Nanobody designs against MT3158

The target was the uncharacterized Mycobacterium tuberculosis protein MT3158: MVRETRVRVARVYEDIDPDDGQRVLVDRIWPHGIRKDDQRVGIWCKDVAPSKELREWYHHQPERFDEFASRYQEELHDSAALAELRKLTGRSVVTPVTATRHVARSHAAVLAQLLNGR

The starting nanobody was: EVQLLESGGGEVQPGGSLRLSCAASGFTVSSYFMSWYRQAPGKQREWVSTINSDGSIGYAESVKGRFTISRDNAKNTLYLQMSSLRAEDTAVYYCAKITFRLDPDRDILTIRTYWGQGTLVTVKP

Predicted structure:
Amino acid sequence: MVRETRVRVARVYEDIDPDDGQRVLVDRIWPHGIRKDDQRVGIWCKDVAPSKELREWYHHQPERFDEFASRYQEELHDSAALAELRKLTGRSVVTPVTATRHVARSHAAVLAQLLNGR
Amino acid sequence: EVQLLESGGGEVQPGGSLRLSCAASGFTVSSYFMSWYRQAPGKQREWVSTINSDGSIGYAESVKGRFTISRDNAKNTLYLQMSSLRAEDTAVYYCAKITFRLDPDRDILTIRTYWGQGTLVTVKP
């Protein structure tokens, strides 16, 4: 007998889906072209984003994704921001959103995997 | 129907070794991202290791060099060889099948994860 869990990740610019629950922007920097009152953002959890150093090292080089994911997860070890985000998943469905292109190879996808398993 | 049956947990002394197994049915292990996760008492579930469909492998920093993920395609089984075990490795270990679906016309990713029931590993003080 298996248990299934499901989580979505979207670019912040995508239309809100009823199944998104609480959208959470997981970027450190506010997205270009998004007004402060844009409902697509939901809650801004900037402190869960990767360090500047890790983000610059990764620089959208998809061949580095596995190492990026490992190093990012290590940055998140004992992270208060991640702990707060996990508390939110106990109250509602959470959808991480990001301005980053190629969501499947983004920090938001890594976060979604970490949150998947309540 | 997808099934994941973990086994191989038990009690072990510090520095000891165990091999966990995850017998899978209803899908082919080599076609998917397969992972081990663990959850210590009172703690959040955490990623341990993944083997991708192309055979590439990742480990959490805390287990790198001590744990080895592998699969046996003839037996449709995922393994986690654990060595140099420490008290902090005490946890319930879960096998997971992970599927990713990316909508090509939209930037939306859906992650579905199927979890086994877990196997307990206890490293004695």

Every structure and binding outcome here came from prediction, not measurement.

The first design carried R112L in CDR3, where the arginine had formed a salt bridge with target Glu4 and lain against target Arg6. The prediction marked it as probably a worse binder. Leucine kept the Arg6 contact, so the lost salt bridge may have outweighed relief from charge repulsion in this background.

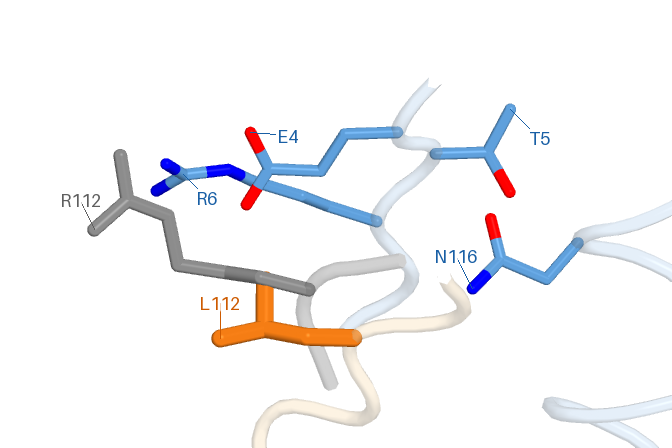
R112L, with the old side chain in gray, the new in orange, and target Glu4, Thr5, Arg6 and Asn116 in blue. The close-ups each come from a single predicted structure, whose polar contacts are dashed; the text goes by what most predictions agree on, which may be fewer bonds.

L109F and I111W changed two CDR3 residues that paired backbones with target Val9 and Val7 and rested on target Ala104, Ala109 and Ala112. There was reason to expect much weaker binding. No reliable pose emerged, perhaps because aromatic rings were too bulky there.

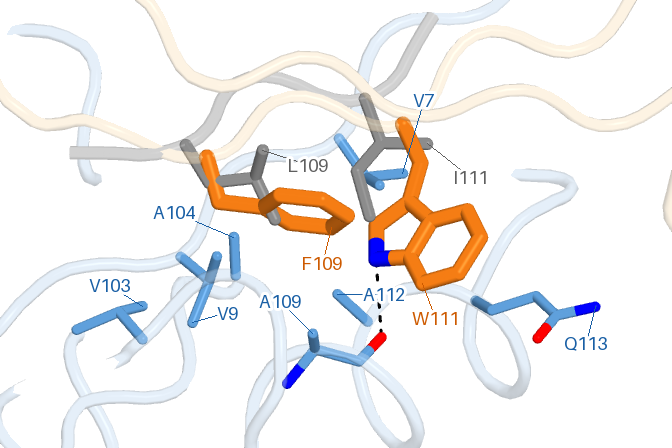
L109F and I111W near target Val7, Val9, Ala109 and Ala112.

Next came R106Y, L109V, I111Y and T113Y. Binder Arg106 had formed a salt bridge with target Glu14, and the other three had made backbone hydrogen bonds along a target strand. Together, the mutations appeared to strongly disfavor predicted binding. The nanobody could not be placed with confidence, and no single cause stood out.

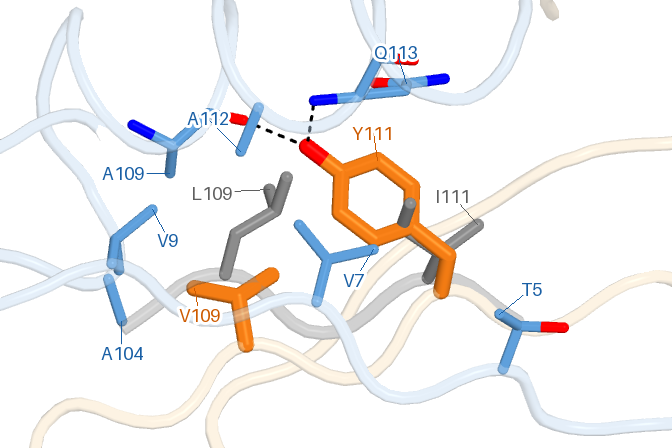
L109V and I111Y, with the parent overlaid on the new pose, near target Val7 and Val9.

F33E replaced a CDR1 phenylalanine that had no consistent target contact. It was predicted to be a far better binder and became the parent. Glu33 made no consistent contact either, although binder Trp47 gained a backbone hydrogen bond with target Gln73 and binder Leu109 reached target Val103. Removing the ring may have let the nanobody settle differently, but the contacts did not explain so large a gain.

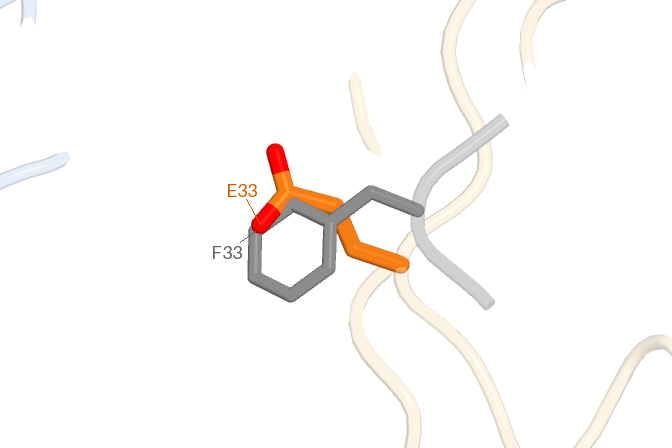
F33E, with no target residue near enough to draw.

I57T and I108V altered a CDR2 residue grazing target Asp66 and a CDR3 residue lying on target Ala10. There was reason to expect slightly stronger binding, and both were carried forward. The smaller side chains kept the same contacts, leaving the gain unexplained.

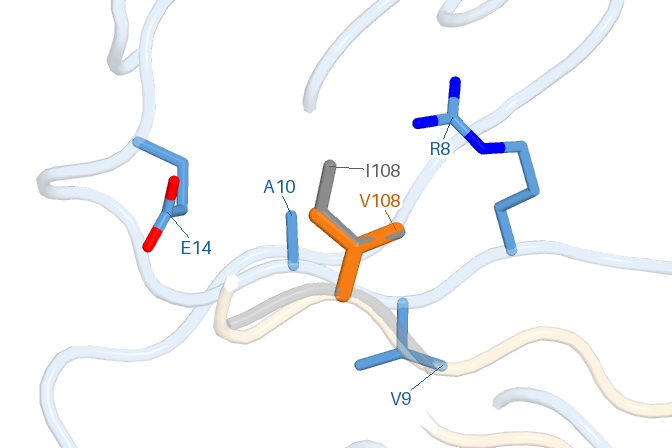
I108V beside target Arg8, Val9, Ala10 and Glu14.

The next design combined S31D, G58K, R112Y and T113I. Binder Ser31 and Gly58 had lacked steady partners, Arg112 had paired with target Glu4, and Thr113 had hydrogen-bonded to target Gln113 and Asn116. As a set, these appeared to strongly disfavor modelled binding. The pose shifted, bringing binder Lys58 near the like-charged target Arg118. Tyr112 and Ile113 offered only packing where the old side chains had made polar bonds, which may have contributed.

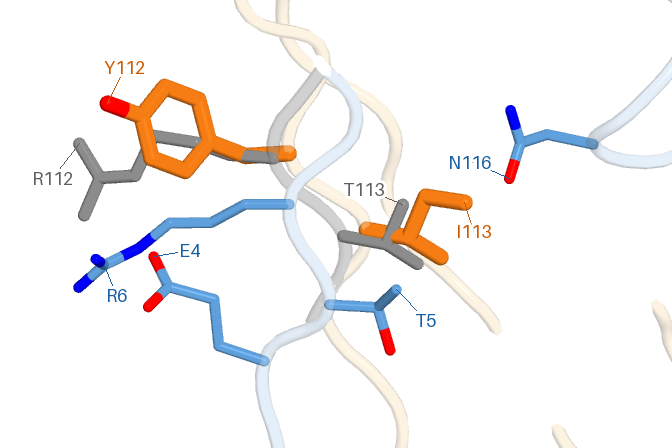
R112Y and T113I, with the parent overlaid on the new pose, near target Glu4, Arg6 and Asn116.

R112Y alone then replaced the arginine lying against target Glu4 and Arg6. The prediction was a far worse binder, with no dependable pose. Leucine had also removed the salt bridge, at less cost in the starting design, so the ring itself probably fitted poorly.

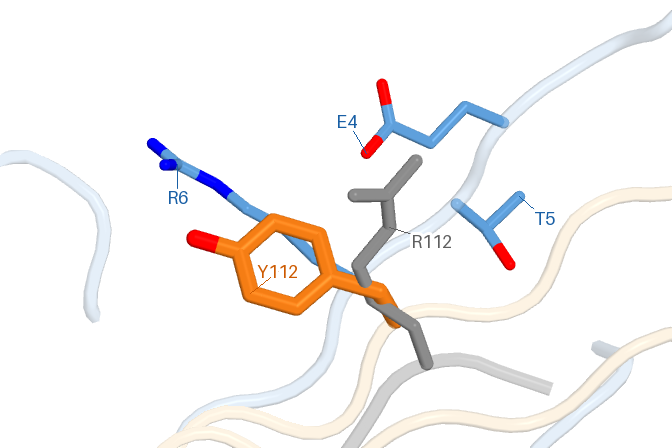
R112Y beside target Glu4, Thr5 and Arg6.

T57Y, V108D, L109F and T110E followed. The two threonines had only brushed the target, while binder Val108 and Leu109 had covered target Ala10, Val103 and Ala104. There was reason to expect much weaker binding. The pose was uncertain; added charge and bulk plausibly suited that small nonpolar patch badly.

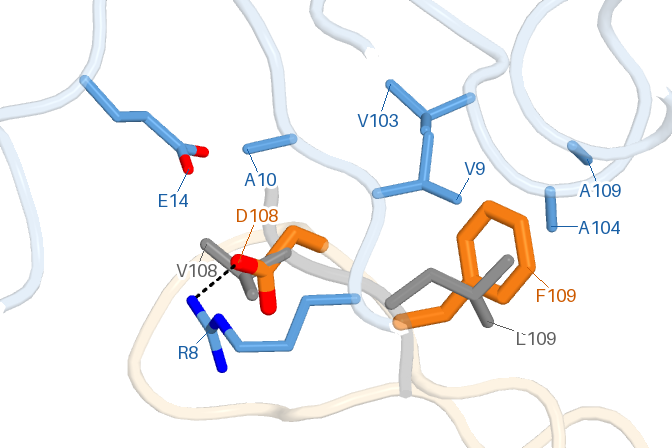
V108D and L109F near target Ala10, Glu14, Val103 and Ala104.

Another design joined D54G, T57I and G58N in CDR2 with R112L. Of the CDR2 residues, only Thr57 had even grazed the target, while Arg112 had held its salt bridge to target Glu4. Taken together, they appeared to favor predicted binding, and this became the parent. Binder Asn58 now met target Ser70, Leu112 lay across target Glu4 and Arg6, and framework Tyr37 hydrogen-bonded to target Asn116. Since R112L had been unfavorable alone, the CDR2 changes or the newer background probably made the difference.

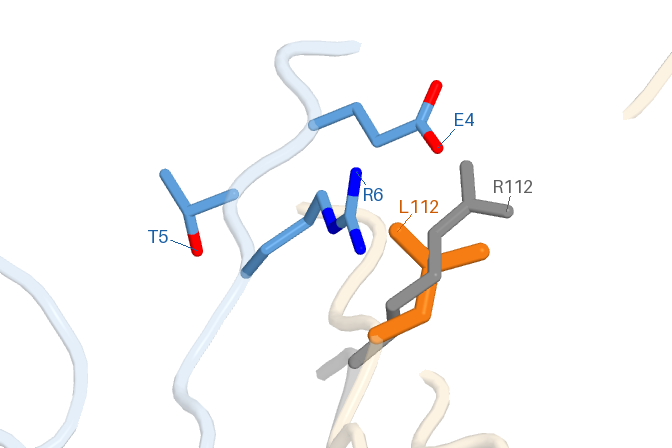
R112L beside target Glu4, Thr5 and Arg6.

L109V shortened the leucine that paired with target Val9 and touched target Ala104. It was marked as a far worse binder in the prediction, and no trustworthy pose remained. Valine branches close to the backbone and may not have reached the nonpolar patch, suggesting a need for leucine's particular shape.

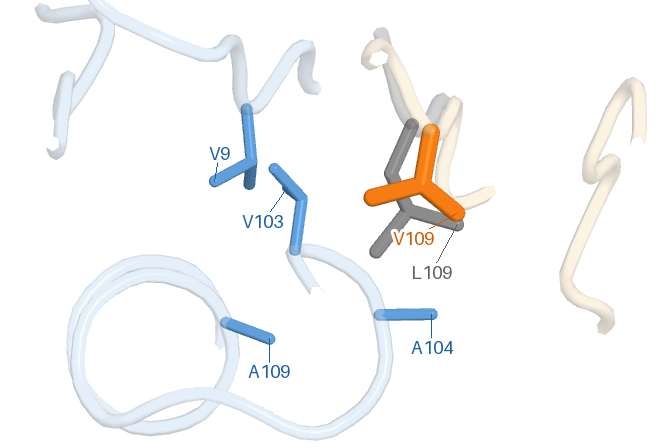
L109V among target Val9, Val103, Ala104 and Ala109.

F100D, R106Y, T113N and Y114K changed CDR3 residues that had contacted target Gln113, Glu14, Asn116 and Glu4, respectively. There was reason to expect far weaker binding. The model found no settled placement, possibly because two aromatic packing surfaces had become charged groups.

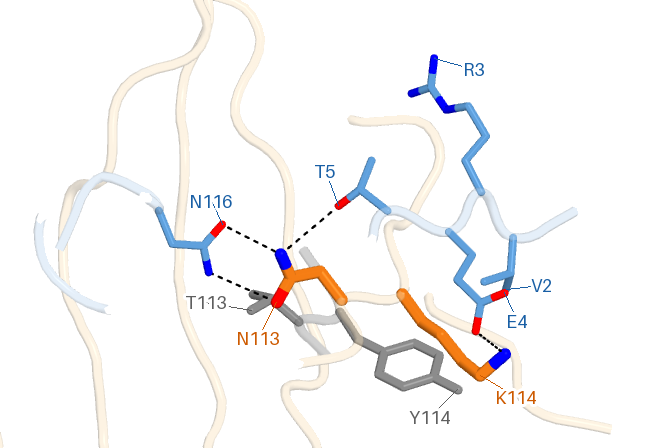
T113N and Y114K near target Glu4, Thr5 and Asn116.

D107E lengthened an aspartate that paired backbones with target Arg11 and sat near target Glu14. Taken on its own, it appeared neutral for predicted binding and was not kept. Glutamate preserved both the backbone bond and the nearness of like charges, which probably explained the indifference.

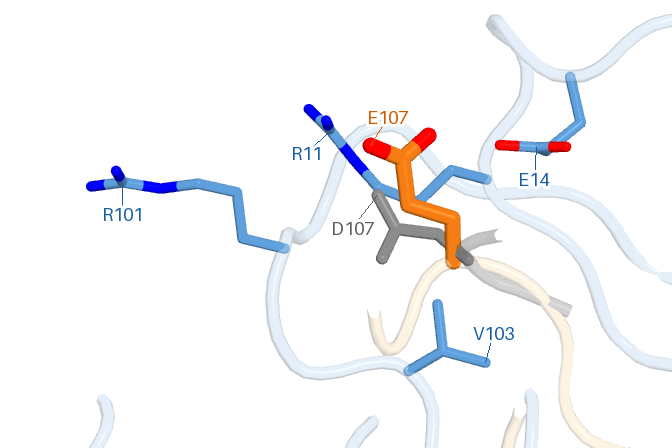
D107E beside target Arg11, Glu14, Arg101 and Val103.

E33S removed a glutamate that by now hydrogen-bonded to target Gln113. The prediction marked it as probably a neutral change, and the parent stayed. Serine had no steady contact, but binder Tyr37 picked up a bond to target Gln113. The earlier gain at position 33 therefore seemed to owe more to losing phenylalanine than to adding charge.

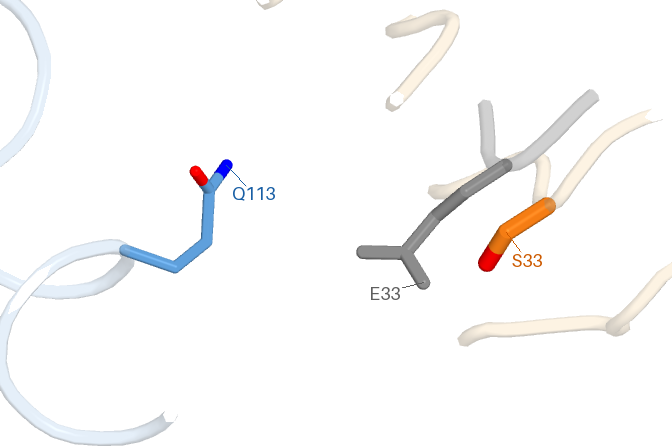
E33S beside target Gln113.

L112Y and T113I replaced the leucine lying on target Glu4 and Arg6 and the threonine bonded to target Asn116. There was reason to expect much weaker binding. Tyrosine touched only Arg6, and isoleucine kept its backbone bond to target Thr5 but had no hydroxyl for Asn116, which binder Tyr37 also released. Either mutation could have been responsible.

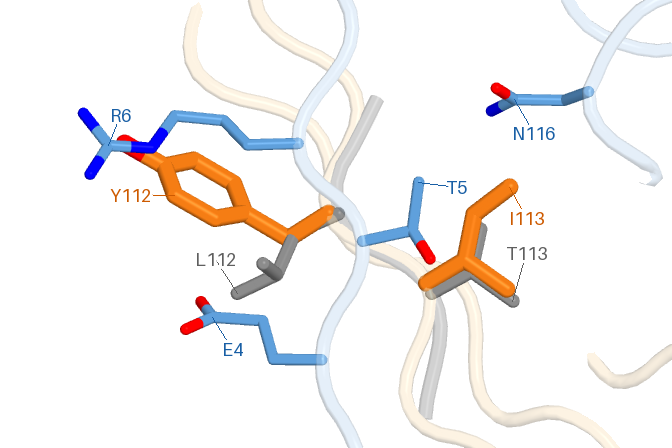
L112Y and T113I near target Glu4, Thr5, Arg6 and Asn116.

E33Y, N58T, F100Q and T113H came next. Binder Glu33 and Phe100 had contacted target Gln113, while Asn58 and Thr113 had met target Ser70 and Asn116. Together, the mutations appeared to disfavor modelled binding. Tyr33 bonded to target Asp66, Thr58 stayed on target Ser70, Gln100 merely skimmed target Ala104, and His113 turned to target Gln113. The lost hydrogen bonds to Asn116 and the missing phenylalanine packing were plausible costs.

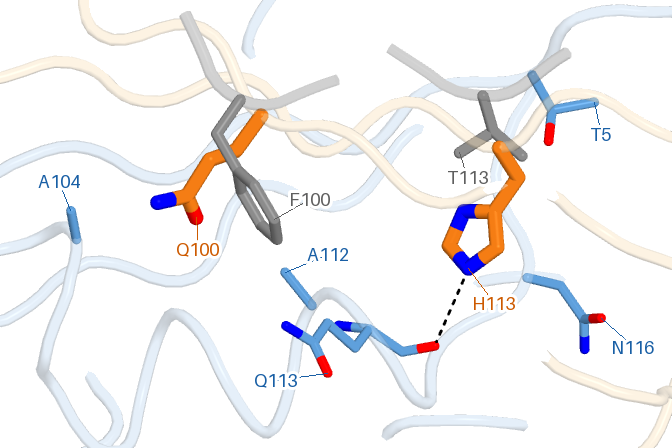
F100Q and T113H near target Ala104, Gln113 and Asn116.

D107V, L109V, T110Y and T113N altered residues running along target Arg11, Val9, Arg6 and Thr5. The design was predicted to be a far worse binder and had no reliable pose. L109V might have sufficed, given its effect alone.

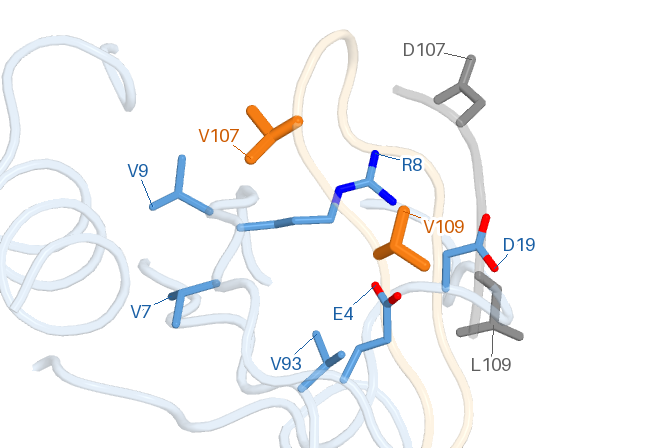
D107V and L109V, with the parent overlaid on the new pose, near target Val7, Arg8 and Val9.

F100L, D107W, I111K and L112N replaced residues contacting target Gln113, Arg11, Val7 and Arg6, respectively. There was reason to expect much weaker binding. Placement was again uncertain, and a lysine facing the nonpolar surface around target Val7 was one possible cause.

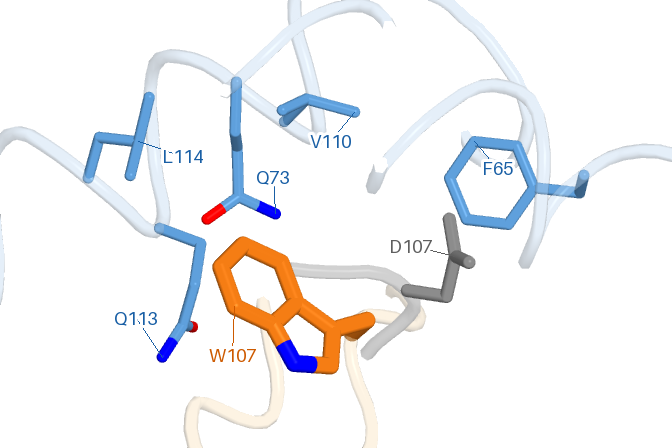
D107W, with the parent overlaid on the new pose, near target Phe65, Gln73 and Leu114.

V108I and L112P changed the valine on target Ala10 and Glu14 and the leucine on target Glu4 and Arg6. As a pair, they appeared to strongly disfavor predicted binding, leaving no convincing pose. Isoleucine had been tolerated at 108 before, so suspicion fell on proline, which tends to disrupt a paired strand.

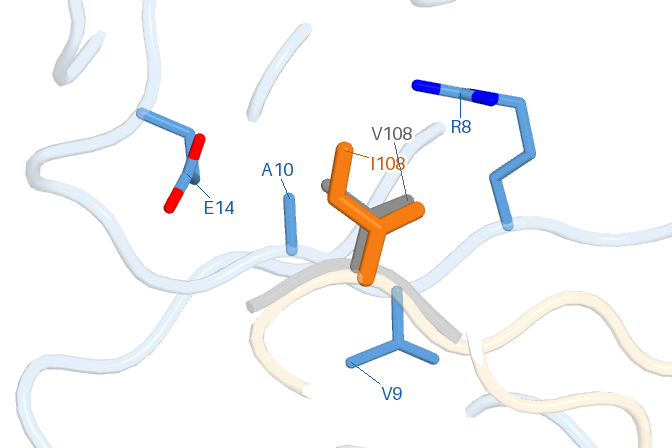
V108I beside target Arg8, Val9, Ala10 and Glu14.

The best design overall was the ninth, predicted to bind far better than the start and differing from it by F33E, D54G, G58N, I108V and R112L: EVQLLESGGGEVQPGGSLRLSCAASGFTVSSYEMSWYRQAPGKQREWVSTINSGGSINYAESVKGRFTISRDNAKNTLYLQMSSLRAEDTAVYYCAKITFRLDPDRDVLTILTYWGQGTLVTVKP

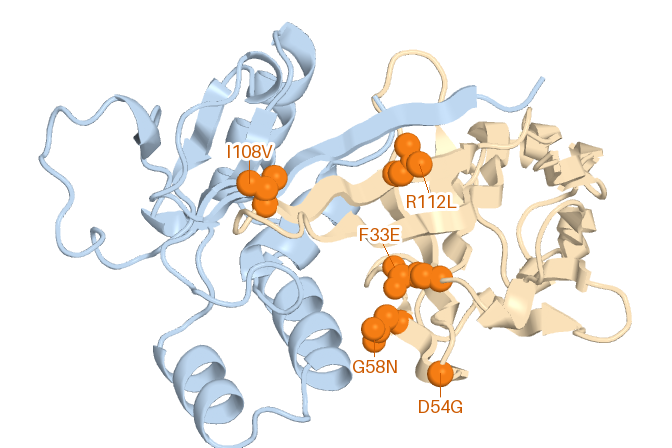
The final complex, with the target in pale blue, the binder in pale orange and its changed side chains as orange spheres.

The predictions favored a CDR3 laid along the target's strand, with binder residues 107, 109, 111, 113 and 115 pairing backbones with target Arg11, Val9, Val7, Thr5 and Arg3. They preferred leucine at 109 and accepted either acidic residue at 107. Ile111, Phe100 and the Thr113 hydroxyl facing target Asn116 looked worth keeping, though these were changed only in combinations, and Trp115 was never varied. Position 108 took valine or isoleucine, and 112 took arginine or, in a suitable background, leucine.

Beyond that strand, the favored design set binder Tyr37, Trp47 and polar CDR2 side chains against the target's helices, with glutamate or serine rather than phenylalanine at 33. The predictions argued most directly against valine at 109 and tyrosine at 112, and more tentatively against aromatic rings at 109 or 111, charge at 111, and proline within the paired strand.